# Side-chain substitutions in a minibinder against apolipoprotein D

The target was apolipoprotein D from Endopterygota.

Target sequence: MPGSCPDMKALDNFDATRYTGRWYEAEKYFFLFEFGGKCVTADYTLRENGVVGVVNKQINVLSGTETEIKGQATQVSRSDEAKLAVSFPSLPVNVEAPYWVIDTDYDSYAVVWSLNAWILTRERNPPVEVMEKAYSVLDKNHISRAYLIRTNQRDCTETS

Starting binder sequence: DEKEHQLRLQKILIENNPEIMRELKENGDLEKILKRVDREIKKAEKEGSKKLTKYIKSMRELFVEYYDAMN

In silico complex, binder last:
Amino acid sequence: MPGSCPDMKALDNFDATRYTGRWYEAEKYFFLFEFGGKCVTADYTLRENGVVGVVNKQINVLSGTETEIKGQATQVSRSDEAKLAVSFPSLPVNVEAPYWVIDTDYDSYAVVWSLNAWILTRERNPPVEVMEKAYSVLDKNHISRAYLIRTNQRDCTETS
Amino acid sequence: DEKEHQLRLQKILIENNPEIMRELKENGDLEKILKRVDREIKKAEKEGSKKLTKYIKSMRELFVEYYDAMN
């Protein structure tokens, strides 16, 4: 099927060092297996050879516990293009998923395509103008906003 | 078209991860997931988000079909 969105382009001149650190999941397409998580975060670290360490955390609203999954992402194209493959070796099925950073300003938002659309932000509850920038990136890339749901980022005393 | 792509991807992920579905059933978490899904459907309907409503309903149907097939 040719439905892989040929008009969508990953960011050029991608600076993985600036992309590291903590991102908060602001919105994403509804996805069954992540359903029920609140206070979702992704922490990225840059390792040698351009490998990106991934730590995803959430509070599972079904069990009420904080959960964590670790993975890694590696470049699948030229190093200055934001196209990576993400895998989680701890899972029984080692399936790689594409991870394309469509656009980011590194300091407030990132729009990511990884099997679906994601909006990541540097603040848990970003100003509306940050979200408007992210939405305009979706529009410019012909990615529908219609399937986005908001991630619950309220009452996130994750350290408690 | 984009909805259908996402449904196909979700179907593939469900079919390739039967241990997750089994764990959810054994822990009694299936009904909690469906309750949350139904709440998202009601919210999308109240907001007039017709595409999102149809999308989440389709995901619900896929989830239940797979769960029933495991029994």
């Amino acid at each position: 099927m040719p439905g892989s969105c040929p008009d969508m382009k990953a960011l050029d001149n991608f600076d993985a060092t600036r992309y590291t650190g903590r991102w908060y999941e602001a919105e994403k397409y509804f996805f069954l297996f992540e359903f029920g998580g609140k206070c979702v975060t992704a922490d990225y670290t840059l390792r040698e050879n351009g490998v990106v360490g991934v730590v995803n955390k959430q509070i599972n609203v079904l069990s009420g516990t904080e959960t964590e999954i670790k993975g890694q992402a590696t470049q699948v194209s030229r190093s200055d293009e934001a196209k990576l493959a993400v895998s989680f070796p701890s899972l029984p099925v080692n399936v790689e998923a594409p991870y394309w950073v469509i656009d980011t300003d590194y300091d407030s938002y990132a729009v990511v395509w990884s099997l679906n659309a994601w909006i990541l932000t540097r603040e848990r509850n970003p100003p509306v103008e940050v979200m408007e920038k992210a939405y305009s990136v979706l529009d410019k890339n012909h990615i529908s906003r219609a399937y986005l749901i908001r991630t619950n980022q309220r009452d996130c005393t994750e350290t408690s | 078209d984009e909805k259908e792509h996402q449904l196909r991807l979700q179907k593939i992920l469900i079919e390739n991860n039967p241990e997750i579905m089994r764990e959810l059933k054994e822990n009694g978490d299936l009904e909690k997931i469906l309750k949350r899904v139904d709440r998202e459907i009601k919210k999308a309907e109240k907001e007039g988000s017709k595409k999102l409503t149809k999308y989440i309903k389709s995901m619900r149907e896929l989830f239940v079909e797979y769960y029933d097939a495991m029994n």

All structures and effects on binding described here came from computation, not from measurement.

## Trial 1. Leu52→Phe

In the starting design, the first parent, Leu52 of helix 4 lay against target Tyr147 and Ile149. Replacing it with phenylalanine was expected to reduce affinity. The variant could not be placed reliably on the target, perhaps because a rigid ring fitted poorly into a space suited to leucine. The parent was kept.

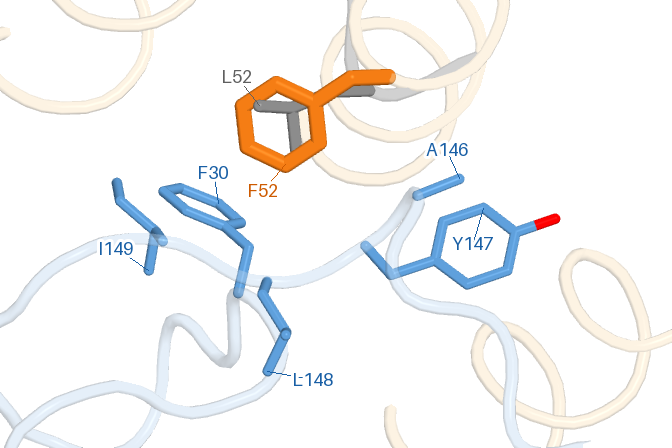
Leu52→Phe, with the old side chain in gray, the new one in orange and target residues, including Tyr147 and Ile149, in blue. These views use one predicted model apiece and draw its polar contacts as dashes; only those that persist from model to model count as bonds in the text.

## Trial 2. Gln6→Leu

Binder Gln6, in helix 1, touched target Tyr29 and Asn116 and hydrogen-bonded to the backbone of target Leu115. With leucine in its place, expected affinity was essentially unchanged. Leu6 rested on target Tyr29 and Tyr147, so nonpolar packing may have offset the lost hydrogen bond. The substitution was not carried forward.

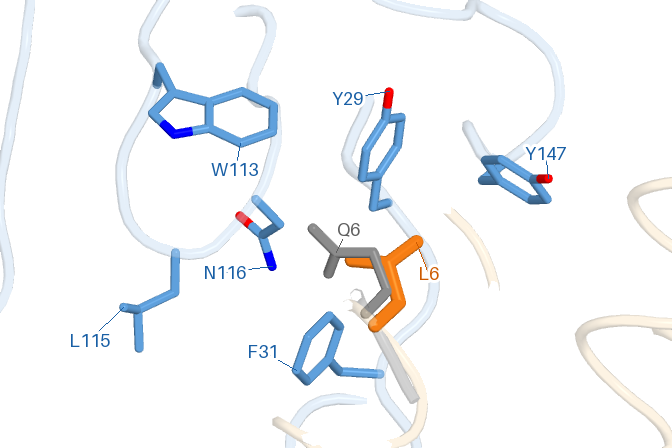
Gln6→Leu among target Tyr29, Leu115, Asn116 and Tyr147.

## Trial 3. Ile14→Arg/Leu52→Met

Two nonpolar binder residues changed together: Ile14 of helix 1, which met target Phe33, and Leu52, which met target Tyr147 and Ile149. The pair was expected to reduce affinity greatly and was discarded. No dependable complex emerged. A charge beside the target's phenyl ring could have been responsible, as could the loss of leucine's branched shape, but the effects were not separated.

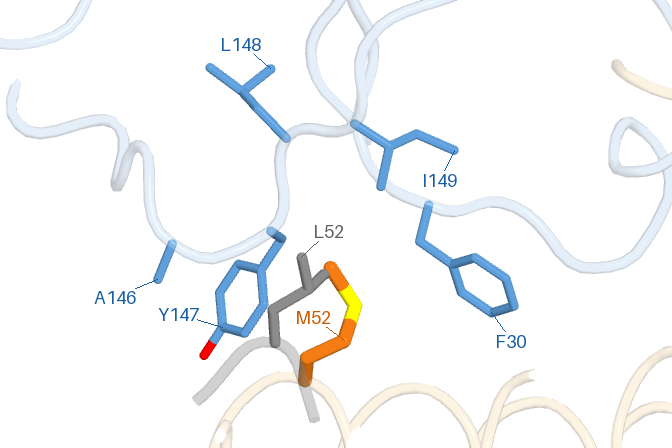
Leu52→Met beside target Ala146, Tyr147 and Ile149.

## Trial 4. His5→Arg/Leu30→Phe

His5, in binder helix 1, only grazed target Met1 and Gly3, while Leu30, in helix 3, had no consistent contact with the target. Together the substitutions were expected to enhance affinity, and the variant became the parent.

Arg5 lay against target Trp113, and binder Gln10 gained a contact with target Leu32. The new phenylalanine made no lasting contact. Arginine's long side chain and flat, charged tip suit an indole ring, which offered a plausible explanation, although an indirect contribution from binder Phe30 could not be excluded.

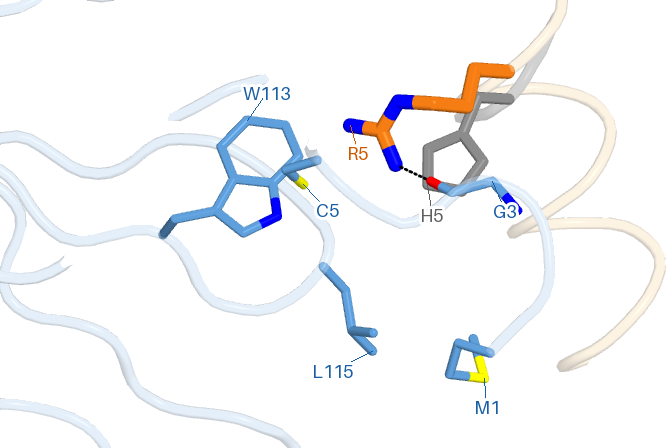
His5→Arg with target Met1, Gly3, Trp113 and Leu115.

## Trial 5. Tyr55→His

Tyr55 of binder helix 4 packed against target Phe30 and Tyr147 and formed a hydrogen bond with the backbone of that same Phe30. A large reduction in affinity was expected from histidine, and the binding arrangement became uncertain. The smaller, more polar ring probably could reproduce neither tyrosine's reach nor its packing against two aromatic neighbours. Tyrosine stayed.

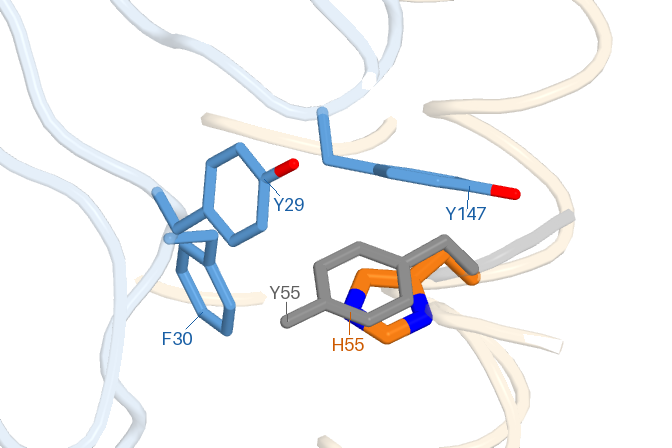
Tyr55→His near target Tyr29, Phe30 and Tyr147.

## Trial 6. Gln10→Met

Methionine replaced Gln10, a helix 1 residue in contact with target Phe31 and Leu32. Affinity was expected to stay about the same, and the parent was retained. Met10 kept only the Leu32 contact. Elsewhere, binder Arg36 gained a hydrogen bond to the backbone of target Leu32, and binder Phe63 reached target Phe33. The gains and the loss apparently balanced.

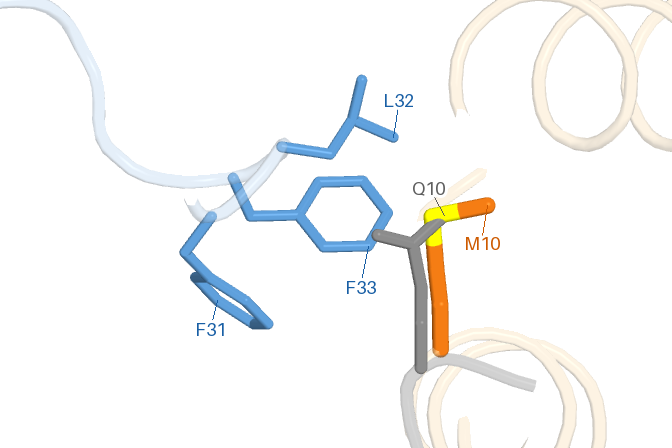
Gln10→Met alongside target Phe31, Leu32 and Phe33.

## Trial 7. Gln10→Leu/Glu40→Tyr

This trial altered binder Gln10, still against target Phe31 and Leu32, along with Glu40 of helix 3, which touched target Phe35. The combination was expected to reduce affinity and was set aside. The model gave no trustworthy placement from which to read new contacts. Both replacements added nonpolar surface near target aromatic rings, but which of them was poorly accommodated remained unknown.

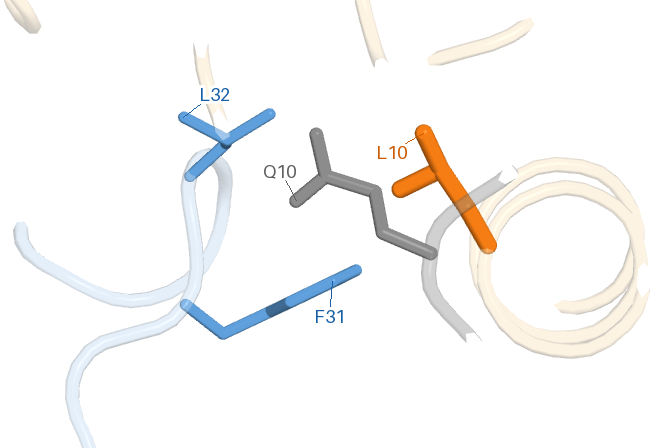
Gln10→Leu next to target Phe31 and Leu32.

## Trial 8. Met70→Ala

Met70, near the binder's C-terminus in helix 4, made no persistent contact with the target. Shortening it to alanine was expected to enhance affinity, and the change passed into the parent. Ala70 did not engage the target either, so the contacts left the gain unexplained. Alanine's strong preference for helices might have helped indirectly.

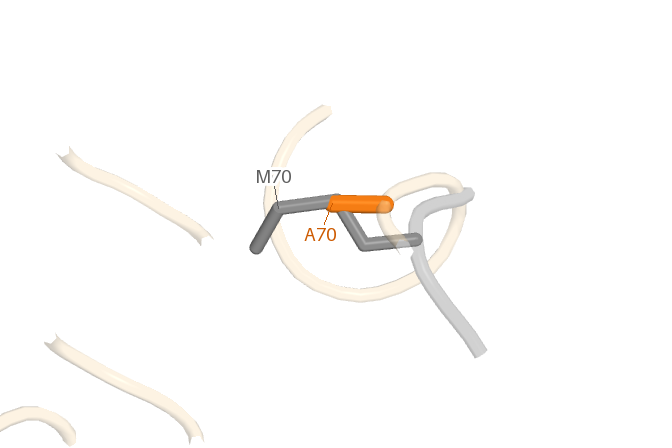
Met70→Ala, with the old binder laid onto the new pose and no target residue near enough to be drawn.

## Trial 9. Leu13→Phe

Leu13, in binder helix 1, contacted both Phe31 and Phe33 of the target. In this parent, phenylalanine was expected to reduce affinity, so leucine remained. The new ring touched only target Phe33. Binder Leu9 also lost target Leu115, and binder Val37 lost target Phe35, suggesting that the interface as then arranged made room for the ring at the expense of packing elsewhere.

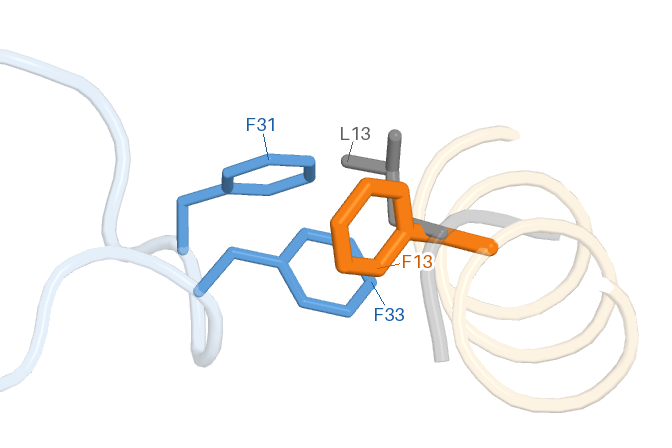
Leu13→Phe with target Phe31 and Phe33.

## Trial 10. Met59→Gln

Met59 of binder helix 4, which rested on target Phe30, was exchanged for glutamine, a polar residue of similar length. Enhanced affinity was expected, and this variant became the parent.

Gln59 packed against target Phe30 and Leu32 and hydrogen-bonded to the backbone of both. Its amide probably satisfied main-chain groups lying among the target's nonpolar side chains. Contacts along helix 1 shifted too: binder Arg5 gained hydrogen bonds to the target's Leu115 backbone and to Asn116. Binder Gln6 gave up target Tyr29 and its own bond to Leu115 while gaining Phe31, and binder Lys3 left target Tyr147.

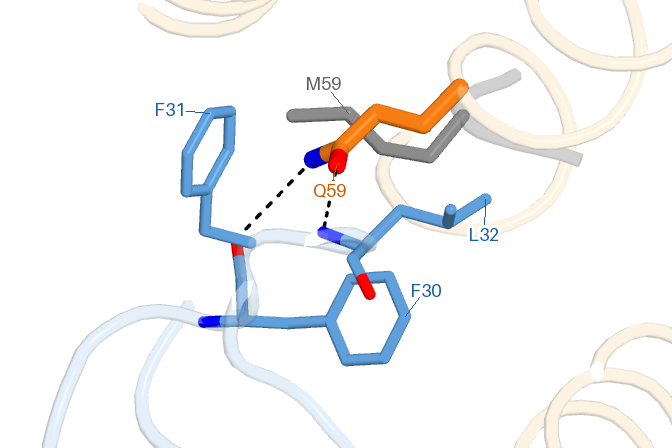
Met59→Gln beside target Phe30, Phe31 and Leu32.

## Trial 11. Gln10→Met

Methionine was tried again at binder position 10, where glutamine now touched target Phe31 and Phe33. This time it was expected to reduce affinity, and it was not adopted. Met10 contacted target Phe31, Leu32 and Phe33. Binder Gln6 traded target Phe31 for a hydrogen bond to Asn116, while binder Gln59 traded packing on target Leu32 for Phe31. Methionine's broader contact may have disturbed the arrangement around Gln59, a residue absent in trial 6.

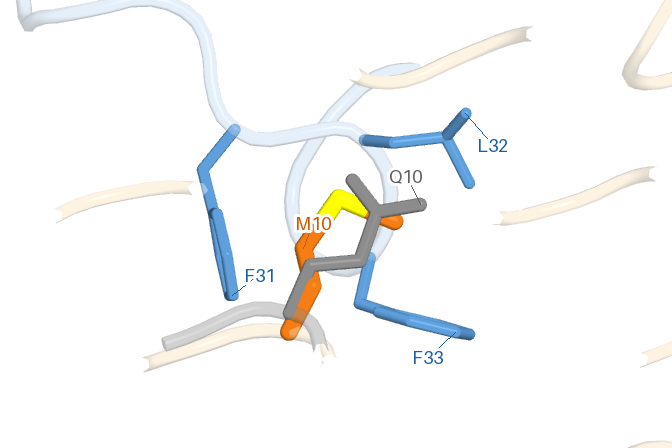
Gln10→Met with target Phe31, Leu32 and Phe33.

## Trial 12. Glu2→Pro

At the start of binder helix 1, Glu2 lay against target Tyr29 and Tyr147. Proline was expected to reduce affinity sharply and was rejected. Pro2 retained only Tyr29. Binder Arg5 lost its hydrogen bonds to target Leu115 and Asn116, and binder Val37 lost target Phe30. Binder Gln6 did regain its bond to the target's Leu115 backbone, and binder Lys51 reached target Tyr147, but the short, rigid proline probably seated the helix less favourably.

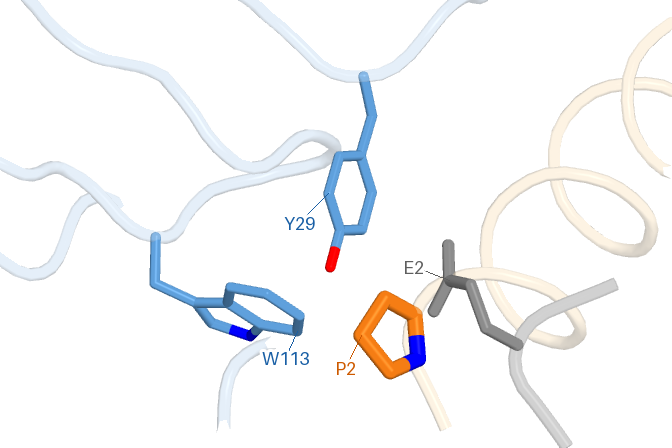
Glu2→Pro near target Tyr29 and Trp113, with the old binder laid onto the new pose.

## Trial 13. Glu40→Phe

In this parent, Glu40 of helix 3 made only glancing contact with target Ile149. Expected affinity fell steeply with phenylalanine, and glutamate was kept. No well-defined complex was obtained, and the faint original contact did not explain the loss. The position may disfavour aromatic bulk, which would also agree with the tyrosine-containing pair in trial 7.

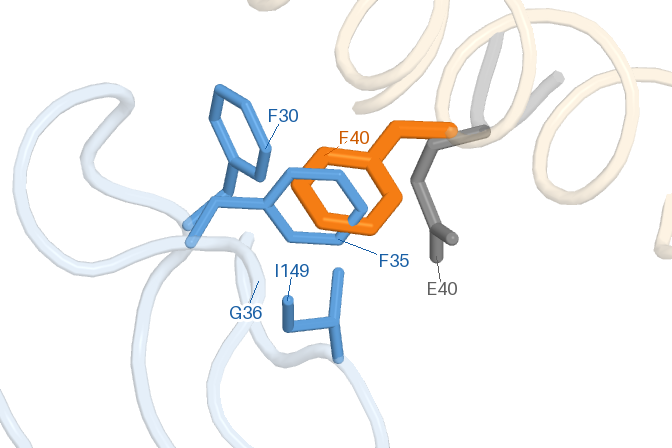
Glu40→Phe near target Phe30, Phe35 and Ile149, with the variant laid onto the parent's pose.

## Trial 14. Leu52→Ile

Binder Leu52, still against target Tyr147 and Ile149, was replaced by its isomer. The substitution was expected to reduce affinity greatly, and it left the binder without a convincing position on the target. Isoleucine branches closer to the backbone and is less favourable in helices, so shape or helix stability probably mattered more than nonpolar volume. The parent stood.

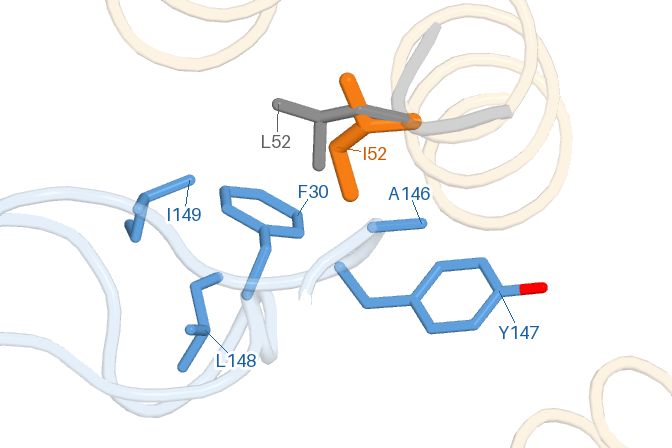
Leu52→Ile beside target Tyr147 and Ile149, with the variant laid onto the parent's pose.

## Trial 15. Arg60→Tyr

Arg60 of binder helix 4 merely brushed target Leu32. Tyrosine brought a large expected reduction in affinity and was dropped. Its own contact with Leu32 was just as marginal. Binder Ile33 gained that target residue, but binder Arg36 lost target Val61 and Leu62, and binder Val37 lost target Phe30. The effect therefore seemed indirect, perhaps through a shift of helix 3.

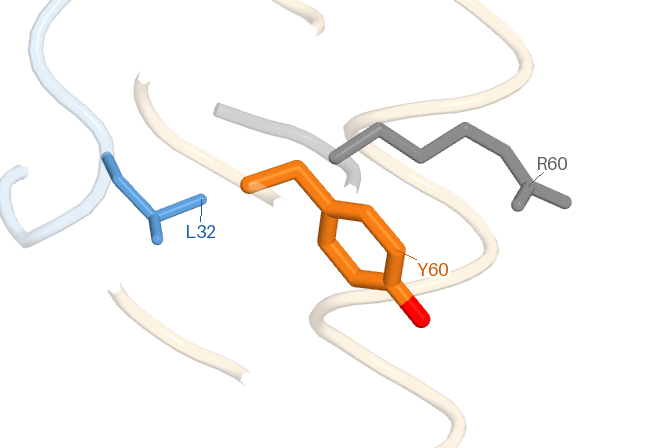
Arg60→Tyr and target Leu32.

## Trial 16. Met21→Ile/Leu52→Val

Met21 of binder helix 2 scarcely reached target Phe33, whereas binder Leu52 packed against target Tyr147 and Ile149. Substituting both was expected to reduce affinity severely, and neither change was kept. The bound geometry was unresolved. Valine shares isoleucine's branching near the backbone and may have shared its difficulty at position 52, although the part played by Ile21 was unknown.

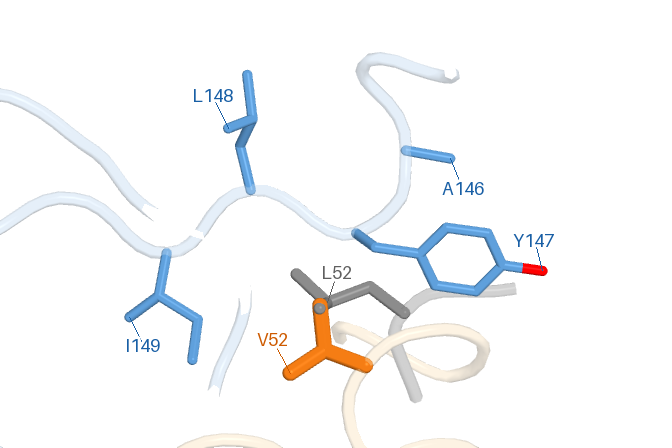
Leu52→Val with target Ala146, Tyr147, Leu148 and Ile149.

## Trial 17. Gln6→Glu

Binder Gln6, now resting on target Phe31, was changed to glutamate, which has nearly the same shape but a negative charge. Much lower affinity was expected, and glutamine stayed. Glu6 only skimmed target Leu115 and Asn116. Binder Glu2 lost target Tyr29 and Tyr147, and binder Arg5 lost target Trp113. Since neutral leucine had been tolerated in an earlier parent, the cost of partly burying a charge was a likely cause.

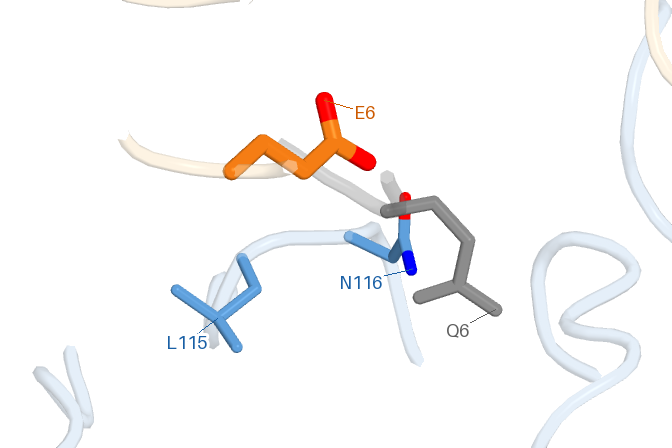
Gln6→Glu near target Leu115 and Asn116, with the old binder laid onto the new pose.

## Trial 18. Gln59→Lys

Lysine replaced binder Gln59, which packed against target Phe30 and Leu32 and hydrogen-bonded to their backbone. This was expected to reduce affinity markedly, and the parent was unchanged. No reliable binding mode was found. Lysine's side chain can donate hydrogen bonds but cannot accept them, and its charge was probably ill suited to a site that had accommodated neutral methionine and glutamine.

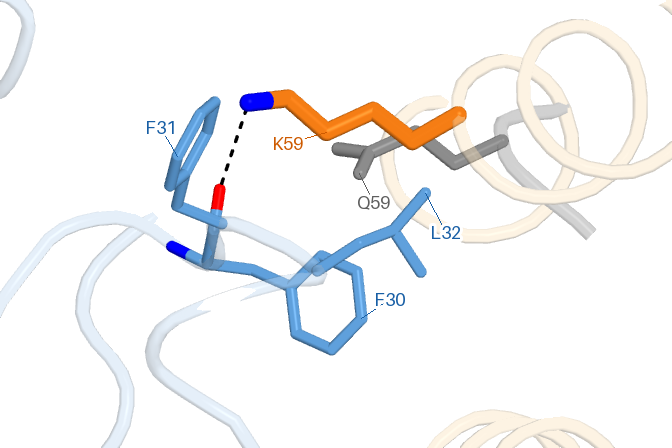
Gln59→Lys beside target Phe30, Phe31 and Leu32.

## Trial 19. Leu13→Phe

Phenylalanine was tried again at binder position 13, where leucine now touched only target Phe33. Here the substitution was expected to enhance affinity, and it was retained. Phe13 engaged both target Phe31 and Phe33, and binder Gln6 gained a hydrogen bond to target Asn116.

This parent differed from that of trial 9 only by Met59→Gln. The rearranged contacts accompanying Gln59 had probably allowed the ring to join the target's aromatic pair without displacing other side chains.

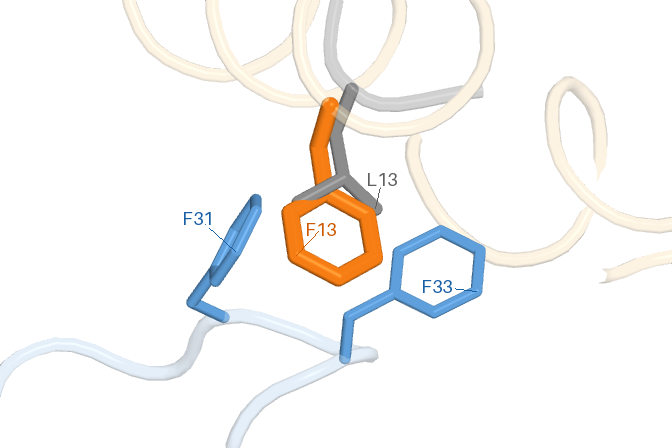
Leu13→Phe alongside target Phe31 and Phe33.

## The final design

The best design was the product of trial 19. It carried His5→Arg/Leu13→Phe/Leu30→Phe/Met59→Gln/Met70→Ala, which together were expected to enhance affinity greatly over the starting design, and its interface was predicted with confidence.

Final binder sequence: DEKERQLRLQKIFIENNPEIMRELKENGDFEKILKRVDREIKKAEKEGSKKLTKYIKSQRELFVEYYDAAN

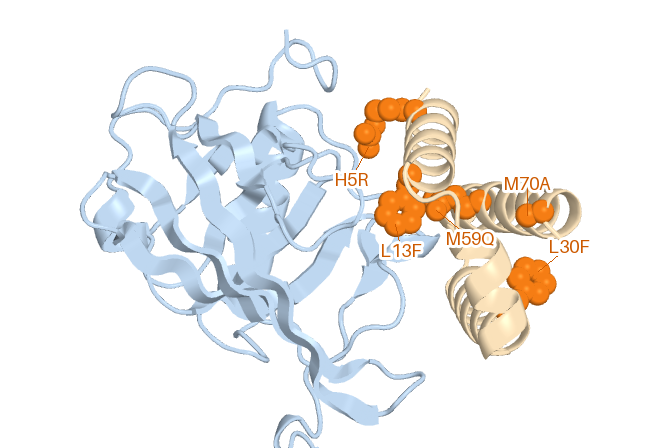
The final complex, with the target in pale blue, the binder in pale orange and side chains that differ from the start as orange spheres.

## What the predictions favoured

The predictions favoured a binder that covered the target's nonpolar stretch of Phe30, Phe31, Leu32, Phe33 and Phe35. Binder Phe13, Ile14, Ile20, Val37, Tyr55, Ile56 and Phe63 supplied aromatic and aliphatic surface there, with tyrosine strongly preferred to histidine at 55. Within this patch, position 59 was best served by a neutral amide able to bond to the target backbone. Phenylalanine at 13 was favoured only once that glutamine was present.

Along helix 1, the preferred designs placed Arg5 against target Trp113, with hydrogen bonds to target Leu115 and Asn116. They kept binder Glu2 against target Tyr29 and Tyr147, an uncharged residue at 6 and glutamine at 10. In helix 4, Leu52 met target Tyr147 and Ile149, and every variant replacing it fared worse. Helix 3 added Arg36 against target Phe35, Gly36, Val61 and Leu62, and a salt bridge from Glu47 to target Arg150, although binder Lys43 put a like charge near that arginine.

The predictions argued against charge at binder positions 6 and 59, proline at 2, aromatic rings at 40 and 60, and phenylalanine or isoleucine at 52. Even on this nonpolar surface, they favoured matched shape and satisfied backbone groups over added hydrophobic bulk alone.